The target is a phage tail terminator family protein from Clostridium, possibly a single domain of it.

Target sequence: MVALEDINKSIVKQVKQGLINTAYNAVGFSSTDIKEEIIRPCFYVEFFKNKTGKFNASNKERKLTTKLYYFALNPNKYKLELMEIQDLLEGTFLEGLKINDNFIINIDDGIEFDIDKQNGFLTATFDLYTIEEIPQDESIPYMDNLQIN

Starting binder sequence: GKEKVKKMLKELEKLVKEDKDEEAEKQFGKILEEIVKMDGDEGEIMALLLAKLYAAFRNGDKALFMKIYNAN

Computed backbone of the complex, before any changes:
């Protein structure tokens, strides 16, 4: 199963690559707790609703909700900045999220954009859905009430 | 106003060219405050410009900073 840390690193890498030919190529990602003062502009990533389960005898599934934040430089004058970032992020994730050369996670339901007008930031919310093979030794179920003699 | 912000941007360009980073950072803050006072579309346009300039400045990309500044 792809680790959450690897998904996070892939999001960071893909955003940076999507912005490389723009004025925003230098904007960093905050790893700081959102309760602390955020140095603007910056991106920030949160994960929600990580649900995993068995898809069939040979595969497991995961659904992960991702929220990508962009905090505008000026929290009181952000309209054009956030519109530009939204356009760039739409393009950046058009083909899904690339984990590595052989693994792309499609963004099944698209990306929902929202602007927090009070705090001057954009959010991009999307779900990541994967089906991955269960390693042979891990595919044997643990069954508390099953006796195999 | 617009003319005040334009003068402040010219001083910012000088500070960046001279590698006076602490002074440039303070000048960014002053320009931010002046832009909030600007009404209408001009304030939004200046805010966008400053965001692009600051991104280049924070990365130490002086060439990109000057490209953005001279195009506007």
């Amino acid at each position: 199963m792809v680790a959450l840390e690897d998904i996070n690193k892939s999001i960071v890498k893909q955003v940076k690559q999507g912005l490389i030919n723009t004025a925003y190529n230098a904007v960093g990602f905050s790893s700081t707790d959102i309760k602390e003062e955020i140095i603007r502009p910056c991106f920030y990533v949160e994960f929600f609703k990580n649900k995993t389960g068995k898809f069939n005898a040979s595969n497991k599934e995961r659904k992960l909700t991702t929220k990508l934040y962009y905090f505008a430089l000026n929290p009181n004058k952000y309209k054009l900045e956030l519109m530009e970032i939204q356009d760039l992020l739409e393009g950046t994730f058009l083909e899904g999220l690339k984990i590595n050369d052989n693994f792309i996670i499609n963004i099944d339901d698209g990306i929902e954009f929202d602007i927090d007008k009070q705090n001057g930031f954009l959010t991009a919310t999307f779900d990541l859905y994967t089906i991955e093979e269960i390693p042979q030794d891990e595919s044997i179920p643990y069954m508390d009430n099953l006796q195999i003699n | 106003g617009k003319e005040k912000v334009k003068k402040m941007l010219k001083e910012l360009e000088k500070l960046v060219k001279e590698d006076k980073d602490e002074e440039a950072e303070k000048q960014f803050g002053k320009i931010l405050e002046e832009i909030v006072k600007m009404d209408g579309d001009e304030g939004e346009i200046m805010a966008l410009l400053l965001a692009k300039l600051y991104a280049a400045f924070r990365n130490g990309d002086k060439a990109l900073f000057m490209k953005i500044y001279n195009a506007n």

All structures and binding effects described here are computed predictions, not laboratory measurements.

## Step 1: Val36 and Leu48

Problem: The binder's Val36 touches target Asn76, and its Leu48 rests against target Leu80, Glu81 and Glu84. What follows from mutating Val36 to Leu and Leu48 to Phe?

Solution: The pair is expected to hurt greatly, and the starting binder remains the working design. No reliable binding arrangement emerges. Either larger side chain could crowd the interface.

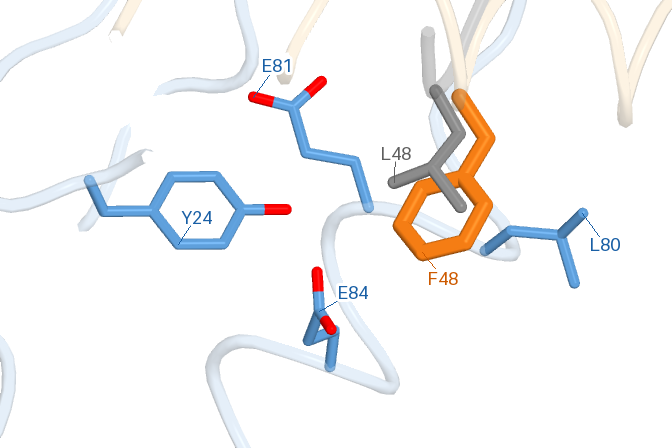
Leu48 to Phe beside target Tyr24, Leu80, Glu81 and Glu84, with the old side chain gray, the new orange and the target's residues blue. These views use one predicted model apiece and draw its polar contacts as dashes; the text counts only contacts that most of the models share.

## Step 2: Leu32, Ile35 and Tyr54

Problem: Binder Leu32 meets target Leu73 and Asn74, Ile35 meets target Lys77, and Tyr54 meets target Pro41 and Leu73. How do Leu32 to Thr, Ile35 to Asp and Tyr54 to Glu fare?

Solution: They are expected to hurt badly, leaving the binder's placement uncertain. Making three greasy contacts polar probably sacrifices too much packing.

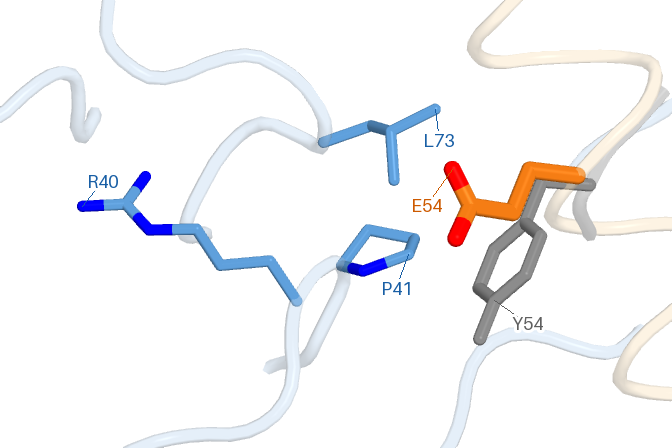
Tyr54 to Glu, overlaid on the working design's pose, near target Arg40, Pro41 and Leu73.

## Step 3: Glu44 and Ala51

Problem: Binder Glu44 hydrogen-bonds to the target's Lys79 backbone and touches its Leu80. Binder Ala51 sits against target Leu73 and Glu81. What about Glu44 to Leu with Ala51 to His?

Solution: Expect this to hurt severely, with no dependable pose. Leucine's side chain cannot hydrogen-bond, and histidine may overfill alanine's space.

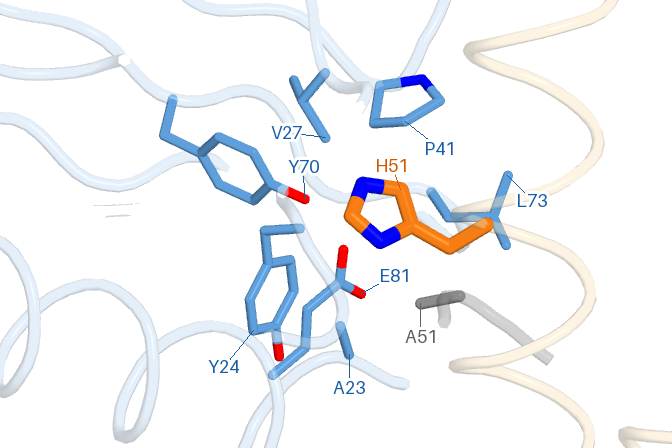
Ala51 to His near target Tyr70, Leu73 and Glu81.

## Step 4: Glu44

Problem: Can Glu44 to Tyr substitute for the binder's contacts with target Lys79 and Leu80?

Solution: This mutation is expected to hurt greatly, and the complex becomes uncertain. A rigid ring probably cannot present its hydroxyl where glutamate meets the backbone.

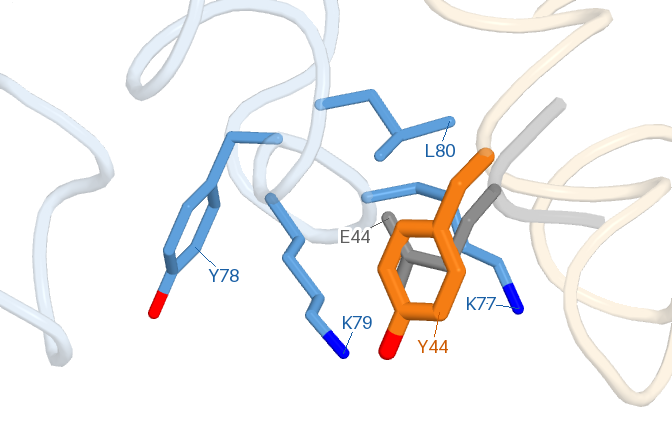
Glu44 to Tyr beside target Lys77, Tyr78, Lys79 and Leu80.

## Step 5: Glu44

Problem: What does Glu44 to Leu do alone, at the same binder position facing target Lys79 and Leu80?

Solution: It is expected to hurt, though less than in step 3. With no trustworthy pose, a nonpolar side chain seems a poor exchange for the hydrogen bond.

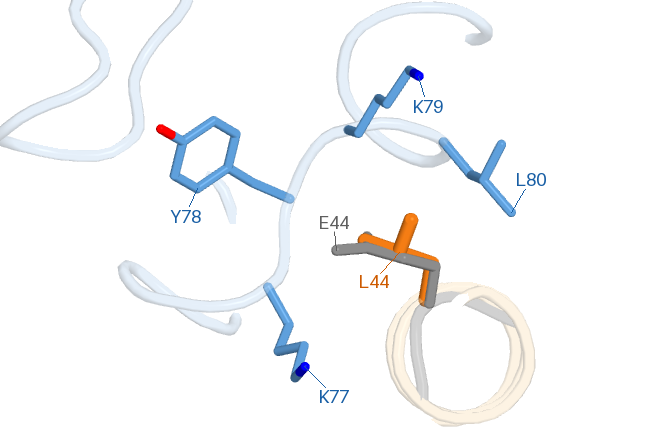
Glu44 to Leu beside target Lys79 and Leu80.

## Step 6: Gly43 and Glu44

Problem: Binder Gly43 grazes target Lys77, while Glu44 holds the target's Lys79 backbone. What comes of Gly43 to Tyr with Glu44 to Tyr?

Solution: The two are expected to hurt, and the binder finds no settled position. Why the loss is smaller than in step 4 is unexplained.

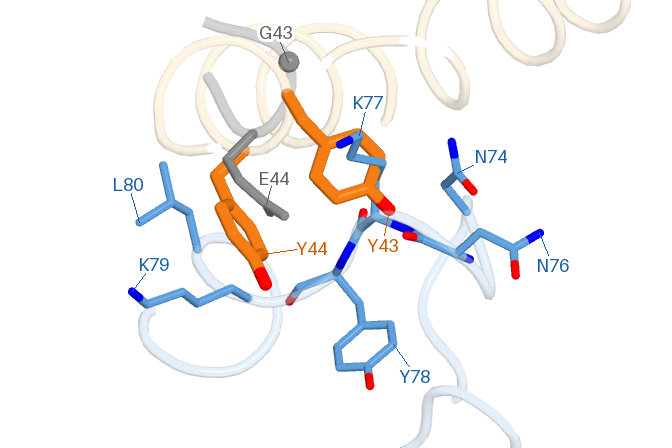
Gly43 to Tyr and Glu44 to Tyr, overlaid on the working design's pose, near target Lys77, Lys79 and Leu80.

## Step 7: Glu44 and Leu48

Problem: Both binder residues touch target Leu80. How do Glu44 to Asp and Leu48 to Ile compare?

Solution: Although chemically conservative, they are expected to hurt sharply, giving no credible pose. Aspartate may fall short of the target backbone, or isoleucine's branching may disturb packing.

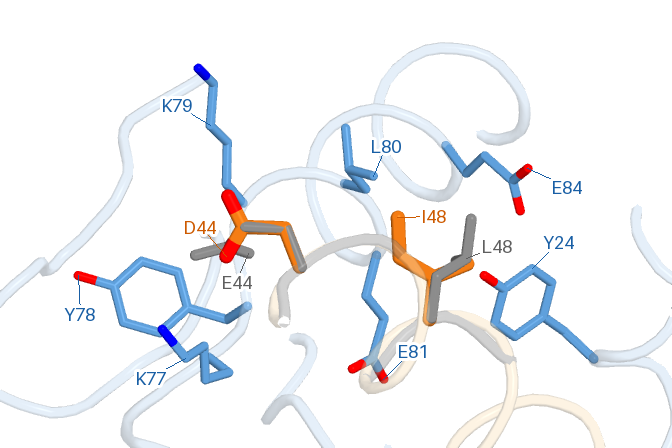
Glu44 to Asp and Leu48 to Ile, overlaid on the working design's pose, near target Lys79, Leu80, Glu81 and Glu84.

## Step 8: Leu32, Val36 and Lys52

Problem: Binder Leu32 and Val36 line the target's Leu73 to Asn76 loop. Binder Lys52 touches target Ala23 and Tyr24 and forms a salt bridge with its Glu84. What about Leu32 to Ala, Val36 to Tyr and Lys52 to Thr?

Solution: This set is expected to hurt heavily, and the docking is unresolved. Lost packing, added bulk or the missing charge pair could each contribute.

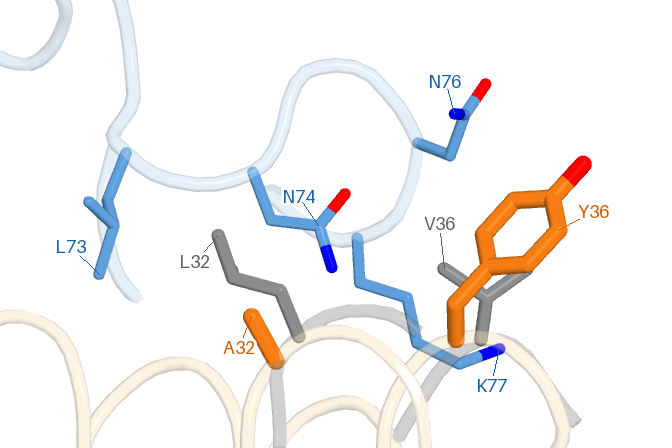
Leu32 to Ala and Val36 to Tyr near target Leu73, Asn74, Asn76 and Lys77.

## Step 9: Leu32, Ile45 and Asn59

Problem: Binder Leu32 contacts target Leu73 and Asn74, Ile45 brushes target Leu80, and Asn59 touches target Ala26. What follows from Leu32 to Ala, Ile45 to Glu and Asn59 to Ile?

Solution: Together they are expected to hurt. Binder Ala32 makes a backbone hydrogen bond to target Asn74, and Glu45 and Ile59 keep their partners. However, packing disappears at position 32 and between binder Ile35 and target Lys77, which may explain the decline.

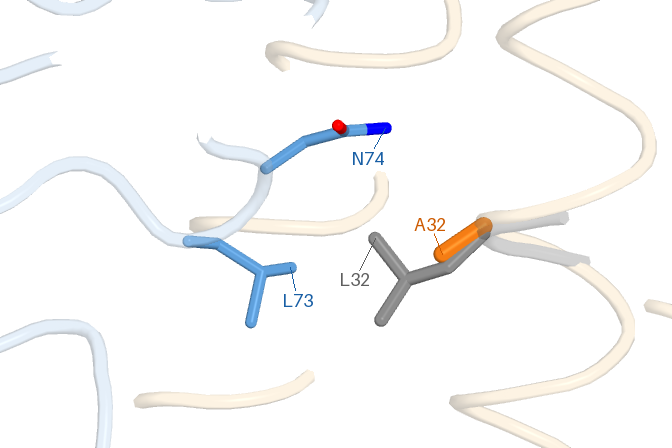
Leu32 to Ala beside target Leu73 and Asn74.

## Step 10: Lys52

Problem: Binder Lys52 contacts target Ala23, Tyr24 and Glu84. What does Lys52 to His do?

Solution: It is expected to make little difference, so lysine stays. Histidine touches target Ala23 and hydrogen-bonds to Glu84, perhaps compensating for the salt bridge. It no longer reaches target Tyr24, and binder Leu48 loses contact with target Glu84.

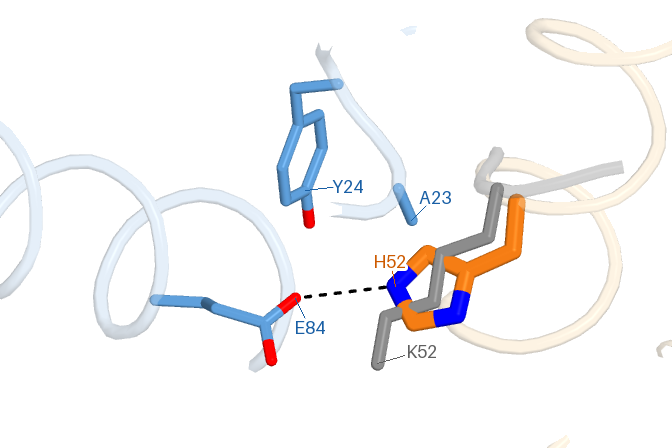
Lys52 to His near target Ala23, Tyr24 and Glu84.

## Step 11: Leu32 and Lys52

Problem: With binder Leu32 against target Leu73 and Asn74, and Lys52 paired with target Glu84, how do Leu32 to Phe and Lys52 to Glu fare?

Solution: They are expected to hurt greatly, and no convincing complex forms. Repulsion from target Glu84 is plausible, though phenylalanine's bulk may also matter.

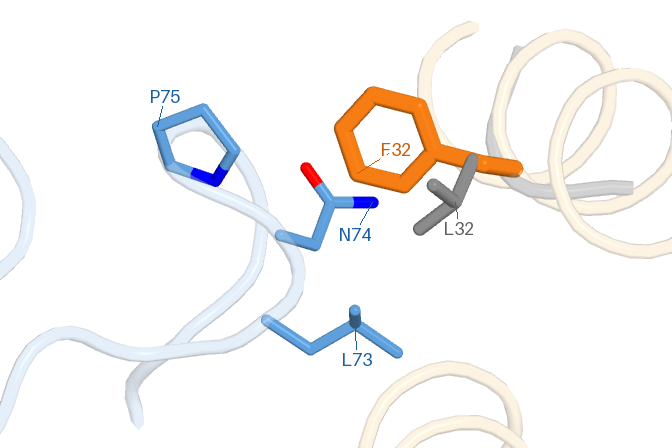
Leu32 to Phe, overlaid on the working design's pose, beside target Leu73, Asn74 and Pro75.

## Step 12: Val36 and Ala51

Problem: Binder Val36 touches target Asn76, and Ala51 touches target Leu73 and Glu81. What about Val36 to Asn with Ala51 to Thr?

Solution: The pair is expected to help greatly and becomes the working design. Binder Asn36 hydrogen-bonds to target Asn74, while Thr51 keeps alanine's contacts and adds a hydrogen bond to target Glu81. Both probably satisfy polar groups with little added bulk, but their contributions cannot be separated.

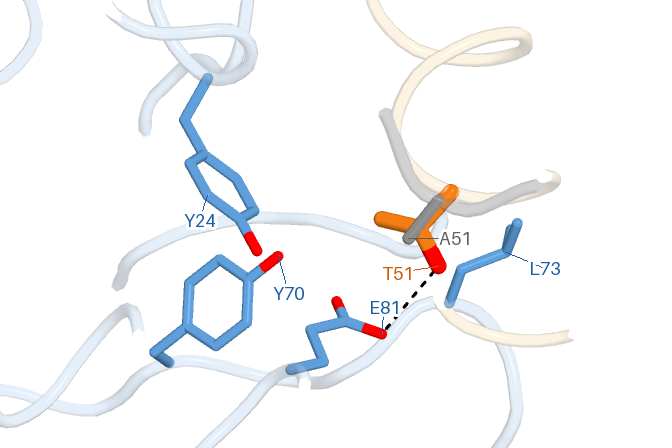
Ala51 to Thr near target Tyr24, Tyr70, Leu73 and Glu81.

## Step 13: Glu44 and Arg58

Problem: Binder Glu44 now touches target Lys77 as well as Lys79 and Leu80. Binder Arg58 skims target Ile39 and Arg40. What comes of Glu44 to Thr and Arg58 to Tyr?

Solution: Expect them to hurt badly, with the binding position in doubt. Threonine is probably too short for the backbone bond, although the tyrosine may contribute.

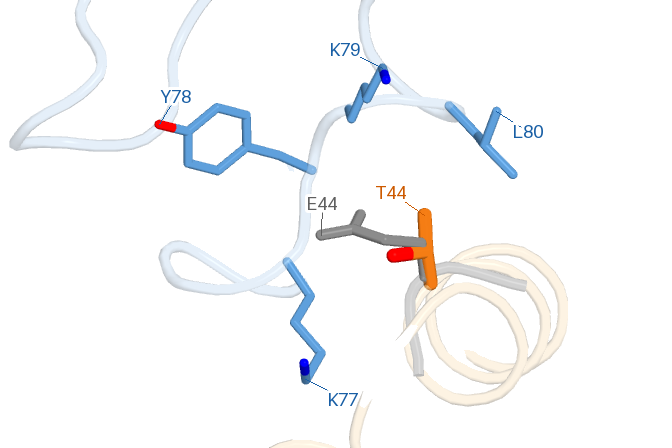
Glu44 to Thr beside target Lys77, Lys79 and Leu80.

## Step 14: Asp21, Ile45 and Leu64

Problem: Binder Asp21 has no lasting target contact, while Ile45 and Leu64 only graze target Leu80 and Asn25, respectively. How do Asp21 to Asn, Ile45 to Glu and Leu64 to Gln fare?

Solution: They are expected to help, and all three enter the working design. Binder Glu45 still grazes target Leu80, and Asn21 and Gln64 have no stable target partner. The contacts do not explain the gain.

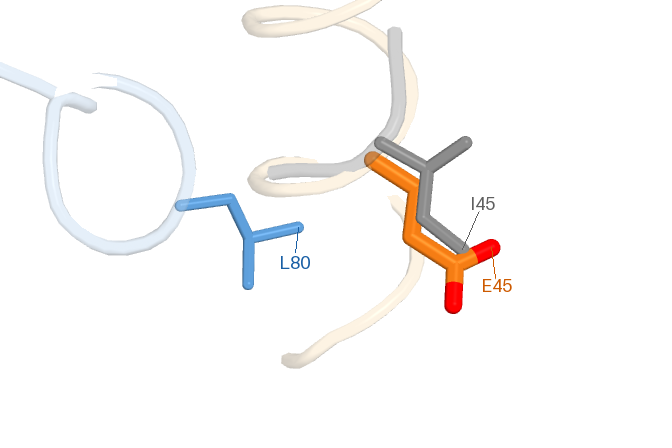
Ile45 to Glu beside target Leu80.

## Step 15: Glu44

Problem: Binder Glu44 lies against target Lys77 and Leu80 and bonds to the Lys79 backbone. What does Glu44 to Ser do?

Solution: It is expected to hurt. Serine retains only the contact with target Leu80, suggesting that a polar group also needs glutamate's reach.

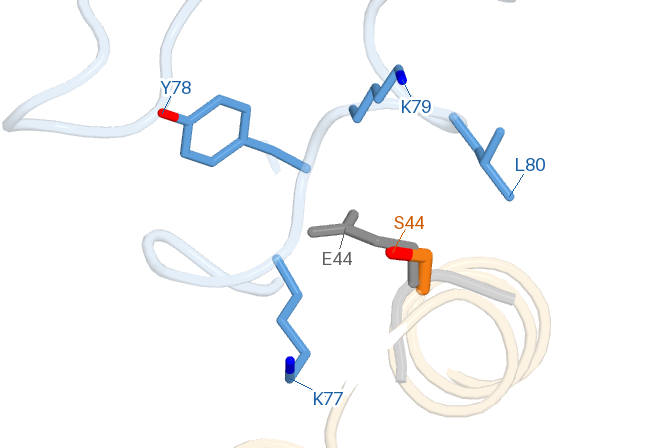
Glu44 to Ser beside target Lys77, Lys79 and Leu80.

## Step 16: Ala55

Problem: Binder Ala55 makes glancing contact with target Ala23 and Ala26. What follows from Ala55 to Ile?

Solution: This mutation is expected to help greatly and joins the working design. Isoleucine nestles against target Tyr24, Ala26, Val27 and Pro41, apparently filling a hydrophobic hollow. Binder Lys52 gains contact with target Tyr24, while Leu32 loses target Leu73.

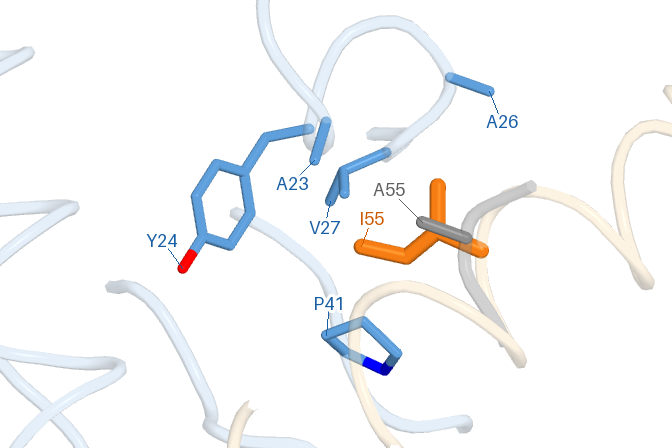
Ala55 to Ile among target Ala23, Tyr24, Ala26, Val27 and Pro41.

## Step 17: Lys6

Problem: Lys6, in the binder's first helix, has no consistent target partner. What does Lys6 to Met do?

Solution: Binding is expected to stay about the same, so lysine remains. Methionine likewise makes no lasting contact, which probably explains the indifference.

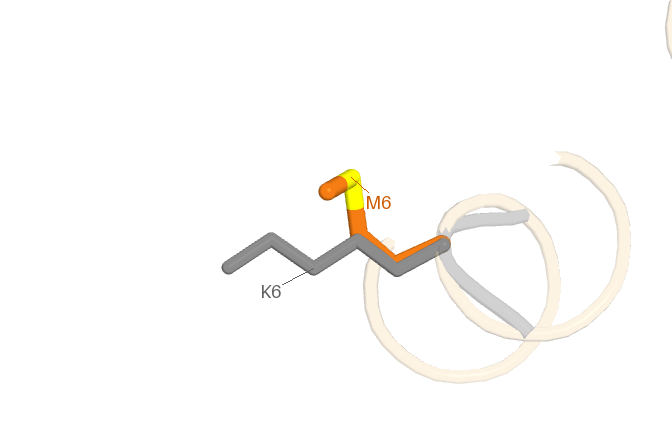
Lys6 to Met, with no target residue close enough to draw.

## What the predictions favor

The best design comes from step 16 and carries Asp21 to Asn, Val36 to Asn, Ile45 to Glu, Ala51 to Thr, Ala55 to Ile and Leu64 to Gln. It is predicted to bind far better than the start, with a confidently modelled interface.

Final binder sequence: GKEKVKKMLKELEKLVKEDKNEEAEKQFGKILEEINKMDGDEGEEMALLLTKLYIAFRNGDKAQFMKIYNAN

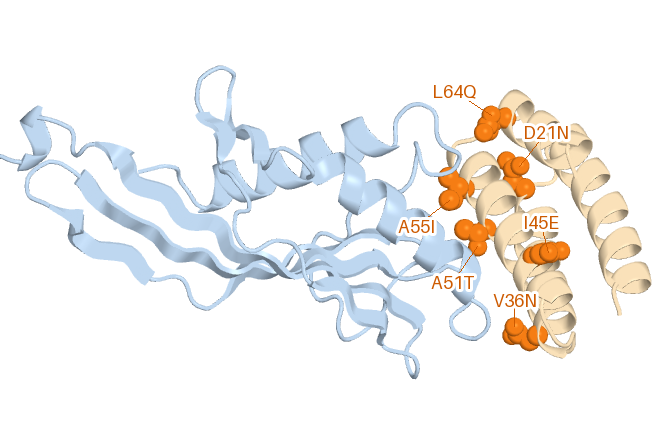
The final complex, with the target pale blue, the binder pale orange and the side chains that differ from the start as orange spheres.

The binder's third helix carries most of the interface. The predictions favor glutamate at 44 to reach the target's Lys79 backbone, and branched, nonpolar isoleucine at 55 against target Tyr24, Ala26, Val27 and Pro41. Position 52 suits a hydrogen-bond donor, lysine or histidine, facing target Glu84. Compact polar Asn36 and Thr51 are favored as a pair, bonding to target Asn74 and Glu81.

Binder Leu32, Ile35, Leu48 and Tyr54 supply packing that seems worth keeping, though none is tested alone. The predictions most clearly discourage shorter, nonpolar or aromatic replacements for Glu44. On weaker evidence from combined mutations, they also disfavor rings at binder positions 32, 36, 48 and 51, and acids at 35, 52 and 54.